# A nanobody against probable prefoldin subunit 6: mutations across the CDR interface

## The target and its site

The target was probable prefoldin subunit 6 from Panagrolaimidae, a family of nematode worms; the sequence used may be one domain of the protein. Prefoldin is a chaperone that helps deliver unfolded proteins to the cell's folding machinery.

Target sequence: MFANIDAVKKEYEEQLKIYQLAEKERDKLILQRQQLEAQLTENELVKTELQLLQPGTNVFKLIGPTLVKQDLEESKATVDKRLEYITEEIKRSEKSLVDVTNKVNSSKSKVENALKEVQQKLATPQKA

The binder was a nanobody, the single variable domain of a heavy-chain-only antibody. Its residues are numbered sequentially along the chain shown, not by an antibody numbering scheme.

Starting binder sequence: EVQLVESGGGLVQAGGSLRLSCVASGIISSKNLMAWYRQPPGNERDWVATIRRGITSYADSVKGRFTVSRDNAKNTLYLQMNSLEPEDTATYYCWDADNQIWGQGTLVTVSS

Computed backbone of the complex, before any changes:
Amino acid sequence: MFANIDAVKKEYEEQLKIYQLAEKERDKLILQRQQLEAQLTENELVKTELQLLQPGTNVFKLIGPTLVKQDLEESKATVDKRLEYITEEIKRSEKSLVDVTNKVNSSKSKVENALKEVQQKLATPQKA
Amino acid sequence: EVQLVESGGGLVQAGGSLRLSCVASGIISSKNLMAWYRQPPGNERDWVATIRRGITSYADSVKGRFTVSRDNAKNTLYLQMNSLEPEDTATYYCWDADNQIWGQGTLVTVSS
């Protein structure tokens, strides 16, 4: 049994804040996942290009204004380690996104219920 | 805008199997995080499984019984459900996390 109209409005406002914060966190995690996905794609292309090179091919990395010669096999190993790191970060991001999406779904339901309570109190004024 | 449509739900006896389909109206990148969720009657929508680039993850309650897969040529996401239990009774929803699109759901009822 719900209390007076002021208490029901306060509950609605509190649930709405929780929902809005969860939505903001979800949106942030979506963008973070998309950025990591873009990094994965870029590094996969680099790996593919390095794999097409013949042994002994000179590889250079731009460091500031200078090209620095790199060992081909060391460059391949560095890209592989980077791919591993990015893949692990994506997995963590996806788990967090699932968890936050569960919170968004749950808090949305609570906001809807609280709003119904407010609307019922406003639509059926108490007799004096 | 891309739409997701689930199908394949129905009534099945406990221990049975069912395969759900989620057909997208447009091309969805394999890099998108796609998921299945379910909403038991009177309860909140819960996560079931995700897939991205063929990499899958499952909720503990369905591991070993459910398999998510994707057919890129058919633009379709699947959920193979085996060893079904009455607790699996729910409306099942397909989700594209990147586009924030939900399907309308398909009802699965598992009888004792």

The structures and outcomes reported here were all computed by a structure prediction model and express its view of the interface; none was measured in a laboratory.

The site lay on helical parts of the target. One stretch offered R26, I30, R33, Q34, E37, L40, T41 and E44, and another offered I90, E94, V98, T101 and S106. The surface therefore mixed positive charges, negative charges, small polar groups and a few hydrophobic side chains.

In the starting design, all three binder loops took part. In CDR1, K31 made a backbone H-bond to target R33, an H-bond to T41 and a packing contact with E37, while L33 packed against R33 and E94. In CDR2, R52 formed salt bridges with E37 and E94 but also sat close to the like charge of R33. Its neighbor R53 formed salt bridges with E37 and E44, packed against L40 and H-bonded to T41. In CDR3, D98 paired with R33 and H-bonded to Q34, Q100 reached R26 and I30, and W95 packed against T101. The framework added Y37 against T101, W47 against V98, and the binder's own E44 against S106.

## Charged and polar contacts in the three loops

The first mutant, K31R + Q100K, changed both ends of this contact surface. K31 touched R33, E37 and T41 of the target, and Q100 H-bonded to R26 and packed against R26 and I30. By the model, the mutant was about as likely to bind as the starting design, which remained the best design so far. The pose, however, was different: R31 now formed a salt bridge with E84, while K100 packed against Q51 and lay near the like charge of K76. The similar outcome therefore says little about how either mutation would fare at the original site.

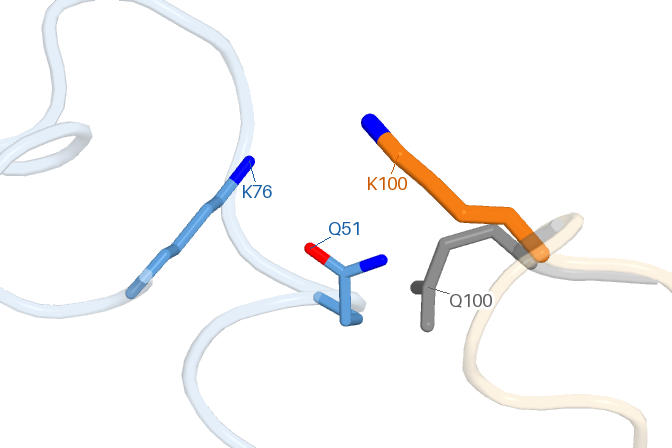
Close-up of Q100K, with the old side chain gray, the new one orange and target residues Q51 and K76 blue; the old binder is laid onto the new pose. The close-ups each come from a single predicted structure, whose polar contacts are dashed; the text follows the consensus of the predictions, so the two can differ.

The next mutant, R53F + Q100N, was made from the same starting design. R53 held the salt bridges with E37 and E44, along with its contacts to L40 and T41; Q100 again touched R26 and I30. The mutant was much less likely to bind, by the model, and was not carried forward. The prediction settled on no dependable placement, so there were no new contacts to read. A likely factor is that F53 had no charge with which to pair the two target glutamates, though Q100N may have contributed.

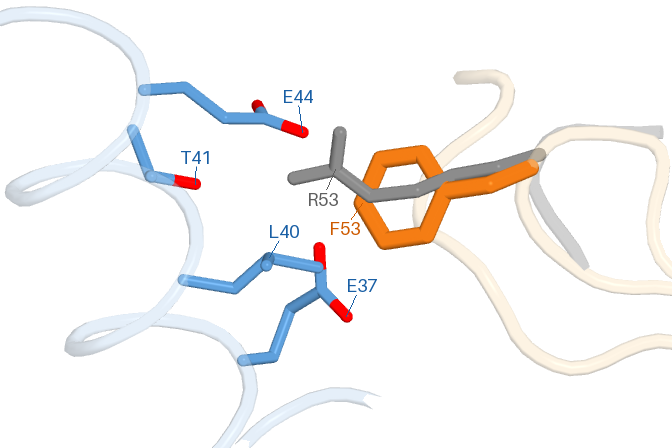
Close-up of R53F near target residues E37, L40, T41 and E44, with the variant laid onto the earlier design's pose.

R52N + D98Y altered two charged residues of opposite sign. R52 paired with E37 and E94 and packed against I90 and E94, despite its closeness to R33. D98 formed a salt bridge with R33 and an H-bond to Q34. By the model, this mutant too was much less likely to bind than the starting design, which stayed in place. No trustworthy pose emerged. Both mutations removed a charge that had an opposite partner on the target, which may explain the result, but the pair cannot show which loss mattered more.

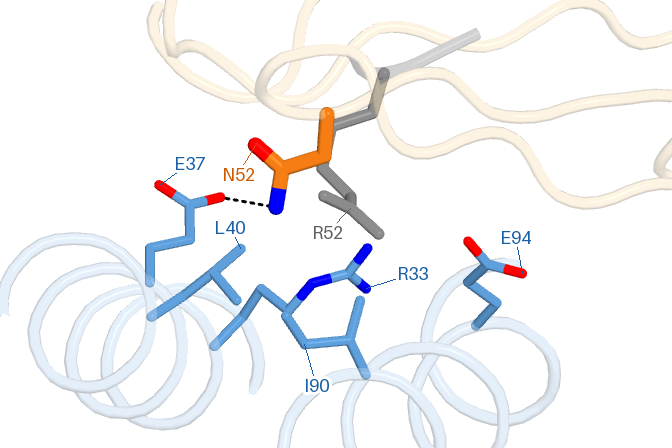
Close-up of R52N near target residues R33, E37, L40, I90 and E94.

## CDR2: positions 52 to 55

R52G + G54R in effect moved an arginine two places along CDR2. R52 had the mixed surroundings just described, with favorable glutamates and an unfavorable arginine nearby, whereas G54 had no steady contact with the target. The model rated this mutant more likely to bind, and it became the best design so far, with both mutations carried forward. G52 made only slight contact with R33 and E94, while R54 formed a salt bridge with target E44. L33 also gained packing against target L97, and I55 against K91, although R53 lost its H-bond to T41. The likely reason is charge: the new arginine met a glutamate, and the old one no longer crowded R33.

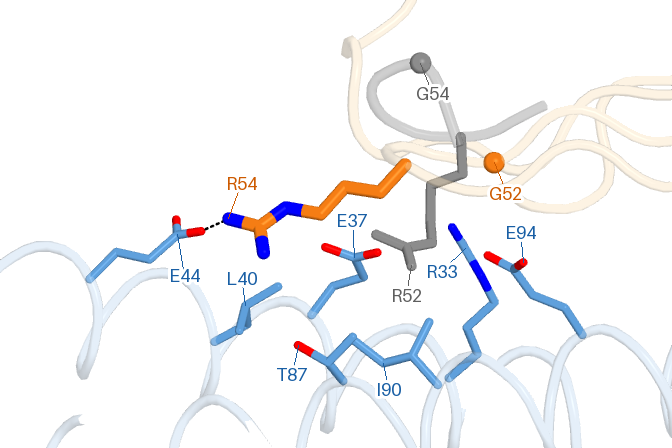
Close-up of R52G and G54R near target residues R33, E37, L40, E44, T87, I90 and E94.

R53D + I55V kept G52 and R54 and changed the residues beside them. R53 packed against E37 and formed salt bridges with E37 and E44; I55 packed against K91. This mutant was much less likely to bind, by the model, and the best design so far was unchanged. No confident arrangement was found. D53 would have placed a negative charge where the arginine had faced two glutamates, so repulsion is a plausible cause. The effect of the smaller I55V change could not be separated.

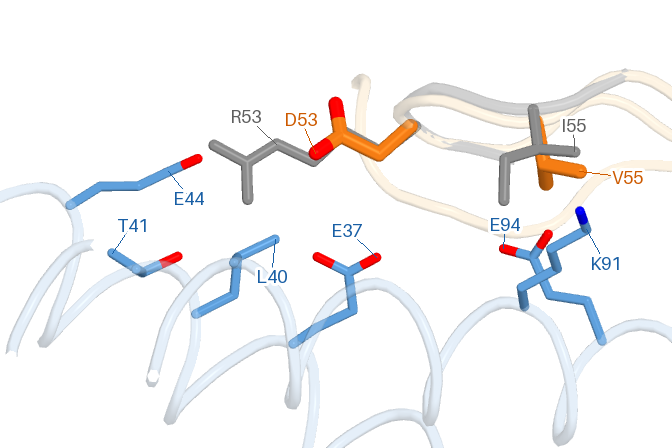
Close-up of R53D and I55V near target residues E37, L40, T41, E44, K91 and E94, with the variant laid onto the earlier design's pose.

K31L + R53G removed a positive charge from each of two loops. K31 held its backbone H-bond to R33, its H-bond to T41 and its packing on E37, and R53 held its salt bridges with E37 and E44. Compared with the best design so far, the mutant was much less likely to bind, by the model, and was set aside. Again the binder could not be placed with confidence. L31 and G53 both lacked the charge to answer this acidic part of the target, which probably counted against them as a pair.

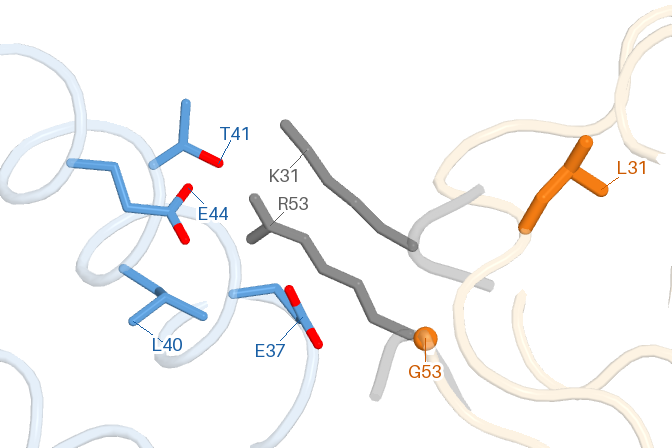
Close-up of R53G and K31L near target residues E37, L40, T41 and E44, with the variant laid onto the earlier design's pose.

## Hydrophobic contacts and the CDR3 loop

L33V + I55N turned to two hydrophobic side chains. L33 packed against R33, E94 and L97 of the target, and I55 against K91. By the model, the mutant was much less likely to bind, so the best design so far stood. Without a reliable pose, the contacts themselves give no explanation. V33 was smaller than leucine and N55 was polar, so a loss of hydrophobic packing is a reasonable inference.

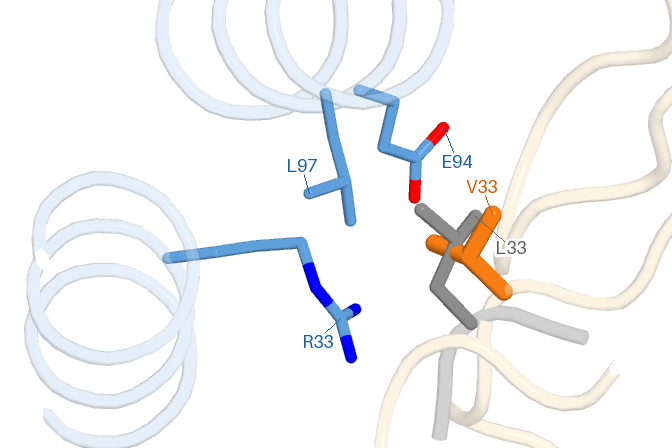
Close-up of L33V near target residues R33, E94 and L97.

In CDR3, A97R + Q100Y introduced two larger side chains. A97 made only slight contact with I30, while Q100 H-bonded to R26 and packed against I30. The model considered this mutant much less likely to bind, and neither mutation was kept. It gave no firm placement. R97 would have brought a bulky positive charge to a region that already contained target R26 and R33, which may have been unfavorable; the part played by Y100 remained unclear.

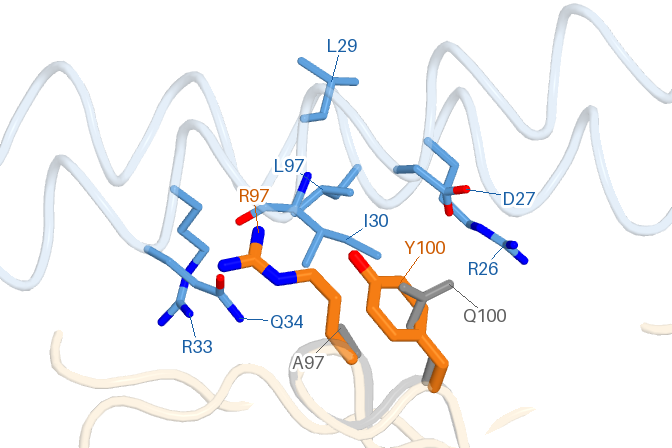
Close-up of Q100Y and A97R near target residues R26, D27, L29, I30, R33, Q34 and L97, with the variant laid onto the earlier design's pose.

## CDR2 and CDR1 at the helical surface

G52H + I55V gave CDR2 a larger residue at one position and a slightly smaller one at another. G52 grazed R33 and E94, and I55 packed against K91. The mutant was much less likely to bind, by the model, than the best design so far, which was retained. Here a different pose appeared: H52 H-bonded to Y12 and packed against Y12 and L115, while V55 packed against V111, E112 and L115. The added bulk of H52 may have disfavored the original placement, but the new contacts alone do not explain why the other pose scored poorly.

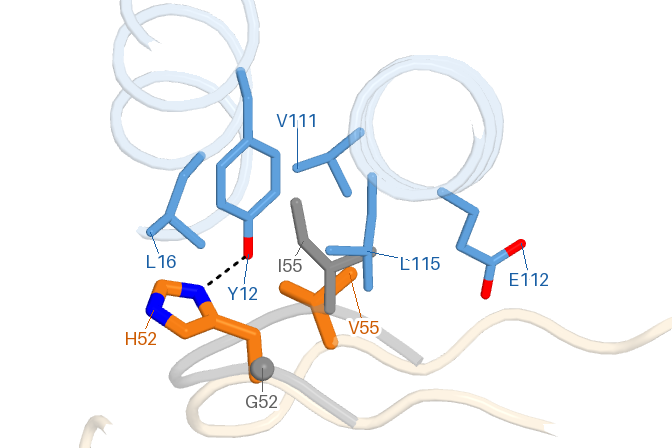
Close-up of I55V and G52H near target residues Y12, L16, V111, E112 and L115, with the old binder laid onto the new pose.

K31W + A97S paired a large aromatic residue in CDR1 with a small polar one in CDR3. K31 contacted R33, E37 and T41, and A97 lay lightly against I30. By the model, the result was a mutant much less likely to bind, and the best design so far did not change. W31 kept the backbone H-bond to R33 but lost the contacts with E37 and T41, and S97 had no steady contact. The pose shifted, and the binder's Y37 and E44 lost their contacts with T101 and S106. Tryptophan could not replace lysine's charge, although these losses do not show which mutation was responsible.

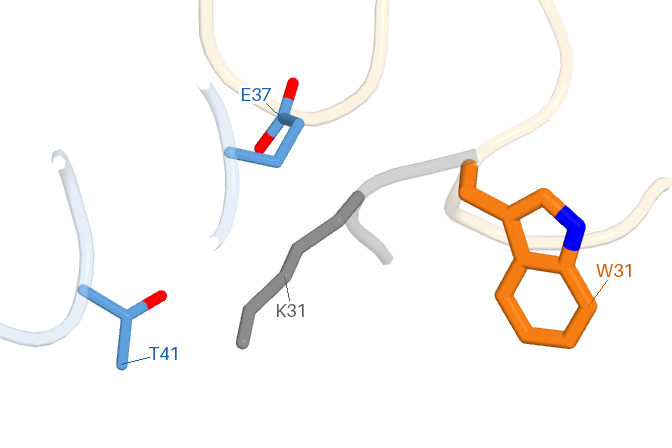
Close-up of K31W near target residues E37 and T41.

L33M + I55L exchanged two hydrophobic residues for others of similar size. L33 packed against R33, E94 and target L97, and I55 against K91. The model judged the mutant about as likely to bind as the best design so far, so there was no replacement. M33 and L55 kept the same packing partners as their predecessors, and Y37 gained an H-bond to N102. Similar size and the same hydrophobic character probably account for the small effect.

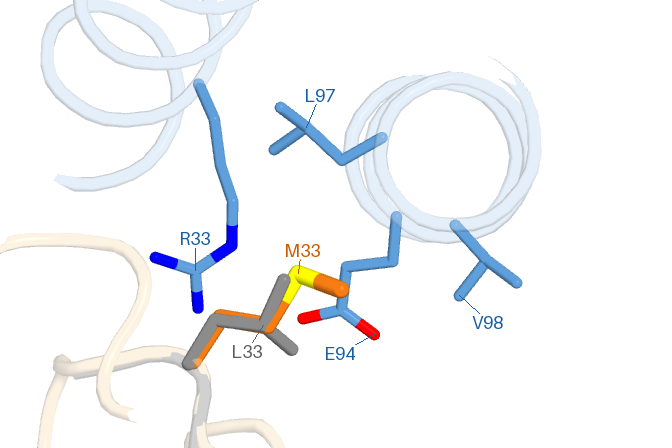
Close-up of L33M near target residues R33, E94, L97 and V98.

N32D + L33Y changed adjacent CDR1 residues. N32 came only lightly into contact with R33, while L33 packed against R33, E94 and L97 of the target. This mutant was much less likely to bind, by the model, and the earlier design was kept. No confident pose was available to show what had replaced the old contacts. An aspartate near R33 might have been expected to help, so charge offers no simple account; the larger, more polar Y33 may have fitted poorly where leucine had packed.

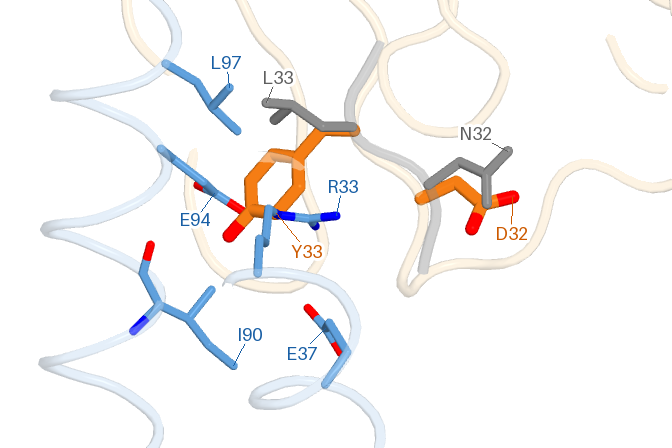
Close-up of L33Y and N32D near target residues R33, E37, I90, E94 and L97, with the variant laid onto the earlier design's pose.

## CDR2 together with CDR3

R54L + D98N removed one charge from each loop. R54 formed its salt bridge with target E44, and D98 had its salt bridge with R33 and H-bond to Q34. By the model, the mutant was much less likely to bind, and both charged residues stayed in the best design so far. L54 packed against T87 instead, while N98 retained only weak contact with R33 and Q34. I55 gained packing on E94, and W102 on T101, but these did not offset the change in the prediction. The loss of two opposite-charge pairings is the likeliest reason.

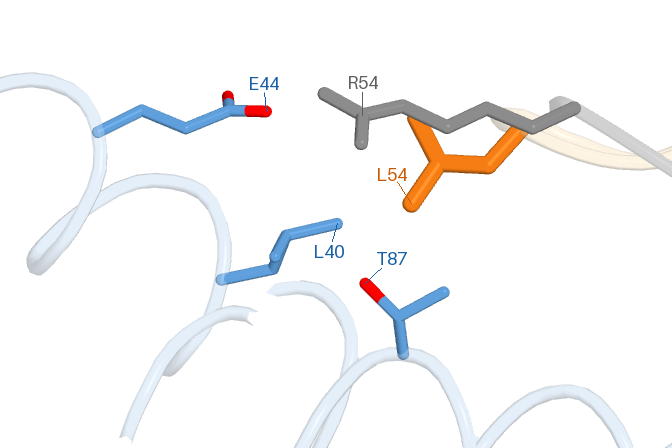
Close-up of R54L near target residues L40, E44 and T87.

G52R + A97V restored the original arginine at position 52 while R54 remained, and enlarged a small CDR3 residue. G52 made slight contact with R33 and E94, and A97 with I30. The mutant was less likely to bind, by the model, than the best design so far, though the drop was not among the large ones. R52 regained salt bridges with E37 and E94, but again lay near the like charge of R33. V97 made a backbone H-bond to R26 and packed against V98 and T101. The pose shifted, K31 lost its H-bonds to R33 and T41, and L33 lost its packing on R33. Renewed crowding of positive charge around R33 may have outweighed the gains.

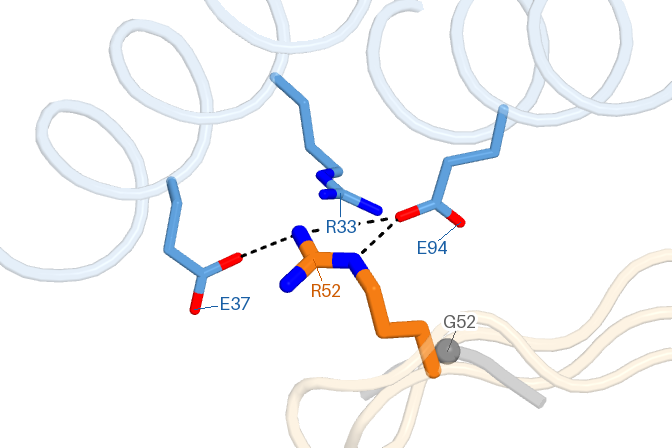
Close-up of G52R near target residues R33, E37 and E94.

A97L + Q100K added hydrophobic bulk and a positive charge to CDR3. A97 again only brushed I30, and Q100 H-bonded to R26 and packed against I30. The model found the mutant much less likely to bind, leaving the best design so far as it was. L97 of the binder packed against L97 of the target, and K100 formed a salt bridge with D27. In exchange, Q100's contacts with R26 and I30 were gone, as was D98's H-bond to Q34. The size of L97 may have disturbed the loop, but the two mutations were not separated.

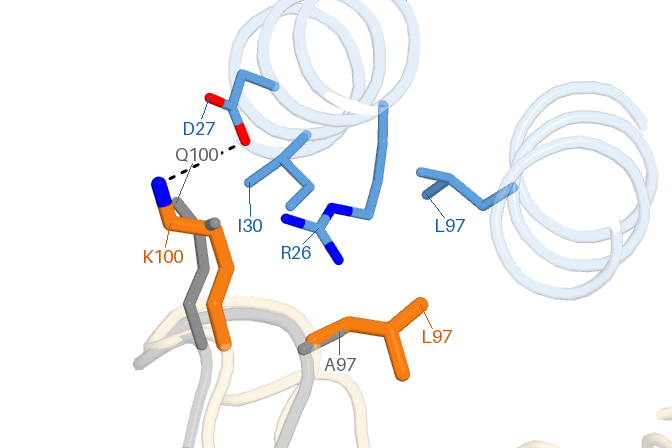
Close-up of Q100K and A97L near target residues R26, D27, I30 and L97.

## CDR1 and its neighbors

K31R + L33P combined a charge-preserving mutation with a proline. K31 made its contacts with R33, E37 and T41, while L33 packed against R33, E94 and target L97. By the model, this mutant was much less likely to bind, and it did not displace the best design so far. The prediction could not place it securely. Proline restricts the backbone and lacks leucine's longer side chain, so L33P is the more obvious suspect, although R31 was not tested separately here.

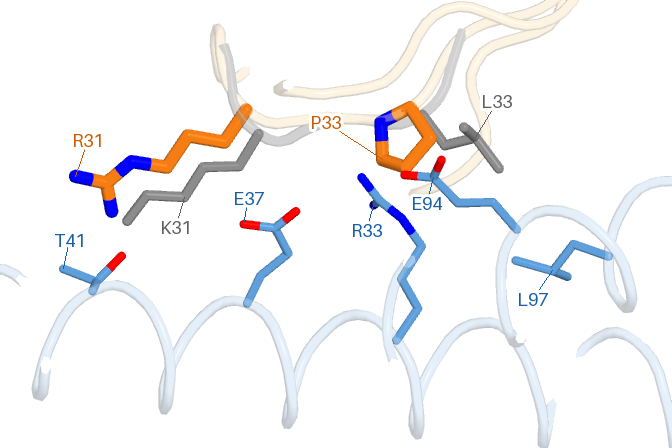
Close-up of L33P and K31R near target residues R33, E37, T41, E94 and L97, with the variant laid onto the earlier design's pose.

K31W + R53H placed two ring-bearing residues opposite the acidic part of the site. K31 touched R33, E37 and T41; R53 packed against E37 and formed salt bridges with E37 and E44. The mutant was about as likely to bind, by the model, as the best design so far, which therefore stayed unchanged. W31 kept its backbone H-bond to R33 and packed against E37, as did H53, but the salt bridges of R53 were absent. The pose shifted: L33, A35 and Y37 gained packing on V98, while Y37 lost T101 and the binder's E44 lost S106. This added hydrophobic packing may have compensated for the lost charge pairing. The result also showed that W31 was not ruinous in every combination.

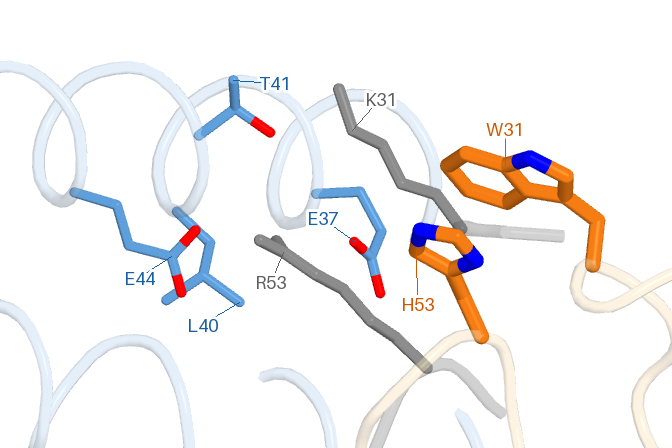
Close-up of R53H and K31W near target residues E37, L40, T41 and E44.

L33V + Q100T shortened side chains in CDR1 and CDR3. L33 packed against R33, E94 and L97 of the target, and Q100 H-bonded to R26 and packed against I30. Once more the mutant was much less likely to bind, by the model, and nothing was carried forward. No reliable pose resulted. V33 and T100 were both smaller than the residues they replaced, so reduced reach is a plausible shared cause.

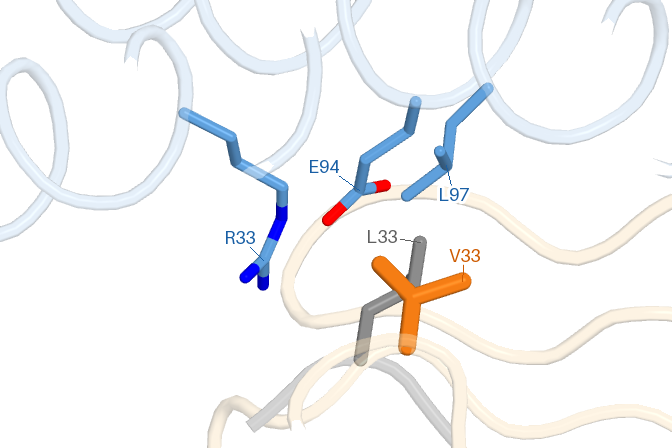
Close-up of L33V near target residues R33, E94 and L97.

W95H + A97V altered two CDR3 positions in the design that already carried G52 and R54. W95 packed against T101, and A97 had its slight contact with I30. The model rated the mutant more likely to bind, and it became the new best design so far. H95 kept only light contact with T101, but V97 packed against I30 and L97 of the target. R54 gained packing on L40 and Q100 on R26, while the binder's E44 lost packing on S109. Modest hydrophobic bulk at position 97 probably helped, although the contribution of H95 could not be isolated.

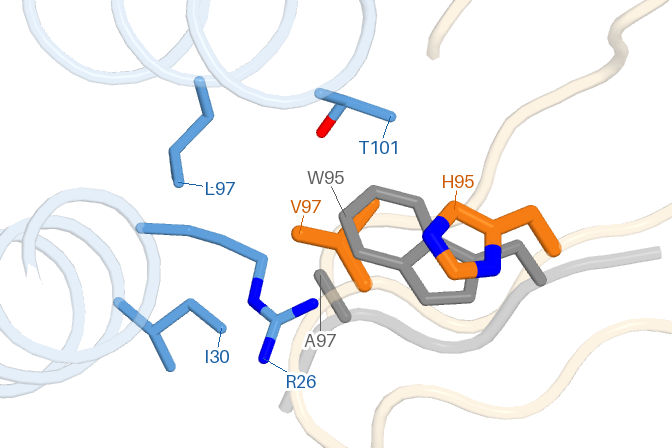
Close-up of A97V and W95H near target residues R26, I30, L97 and T101.

## The final design

The overall best design carried R52G, G54R, W95H and A97V, and was much more likely to bind than the starting design, by the model. Its interface was predicted with confidence.

Final binder sequence: EVQLVESGGGLVQAGGSLRLSCVASGIISSKNLMAWYRQPPGNERDWVATIGRRITSYADSVKGRFTVSRDNAKNTLYLQMNSLEPEDTATYYCHDVDNQIWGQGTLVTVSS

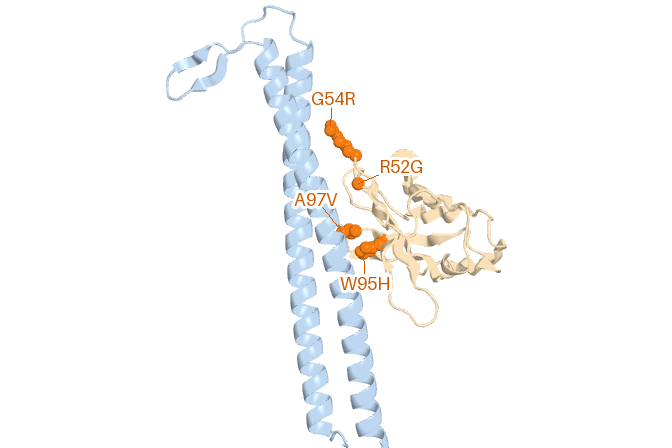
The whole final complex, with the target pale blue, the binder pale orange and the side chains that differ from the start shown as orange spheres.

## What this target wants from a binder

The predictions favor positive charge in CDR2 facing the target's E37 and E44. R53 and R54 supplied it in the final design. Replacing R53 with F, D or G accompanied large losses, although H53 was tolerated alongside W31. Position 52 is better left small: G52 was part of an improvement, while H52 and a restored R52 appeared in poorer mutants, the latter close to R33.

Beside these charges, the predictions favor medium-sized hydrophobic side chains at 33 and 55. L33 packed on R33, E94 and target L97, and I55 on K91. M33 and L55 together changed little, whereas mutants with V, Y or P at 33, or V or N at 55, fared much worse. All were paired changes, so the cost of each is uncertain.

In CDR3, D98 suits R33 and Q34, and both mutants that lost its negative charge fell sharply. Q100 suits R26 and I30; N, T and Y came with large losses, and K held level only in a different pose. Position 97 seems to want modest hydrophobic bulk: V97 was in the final design, yet it also appeared in a poorer mutant with R52, and those with R, S or L were much worse.

K31 contributes H-bonds to R33 and T41, but its side chain is less clearly essential. Framework residues Y37, E44 and W47 also touched the target in the final design, but none was mutated, so their preferences remain open. Above all, the predictions advise against setting like charges together, trimming the hydrophobic contacts or adding large side chains where the fit is close.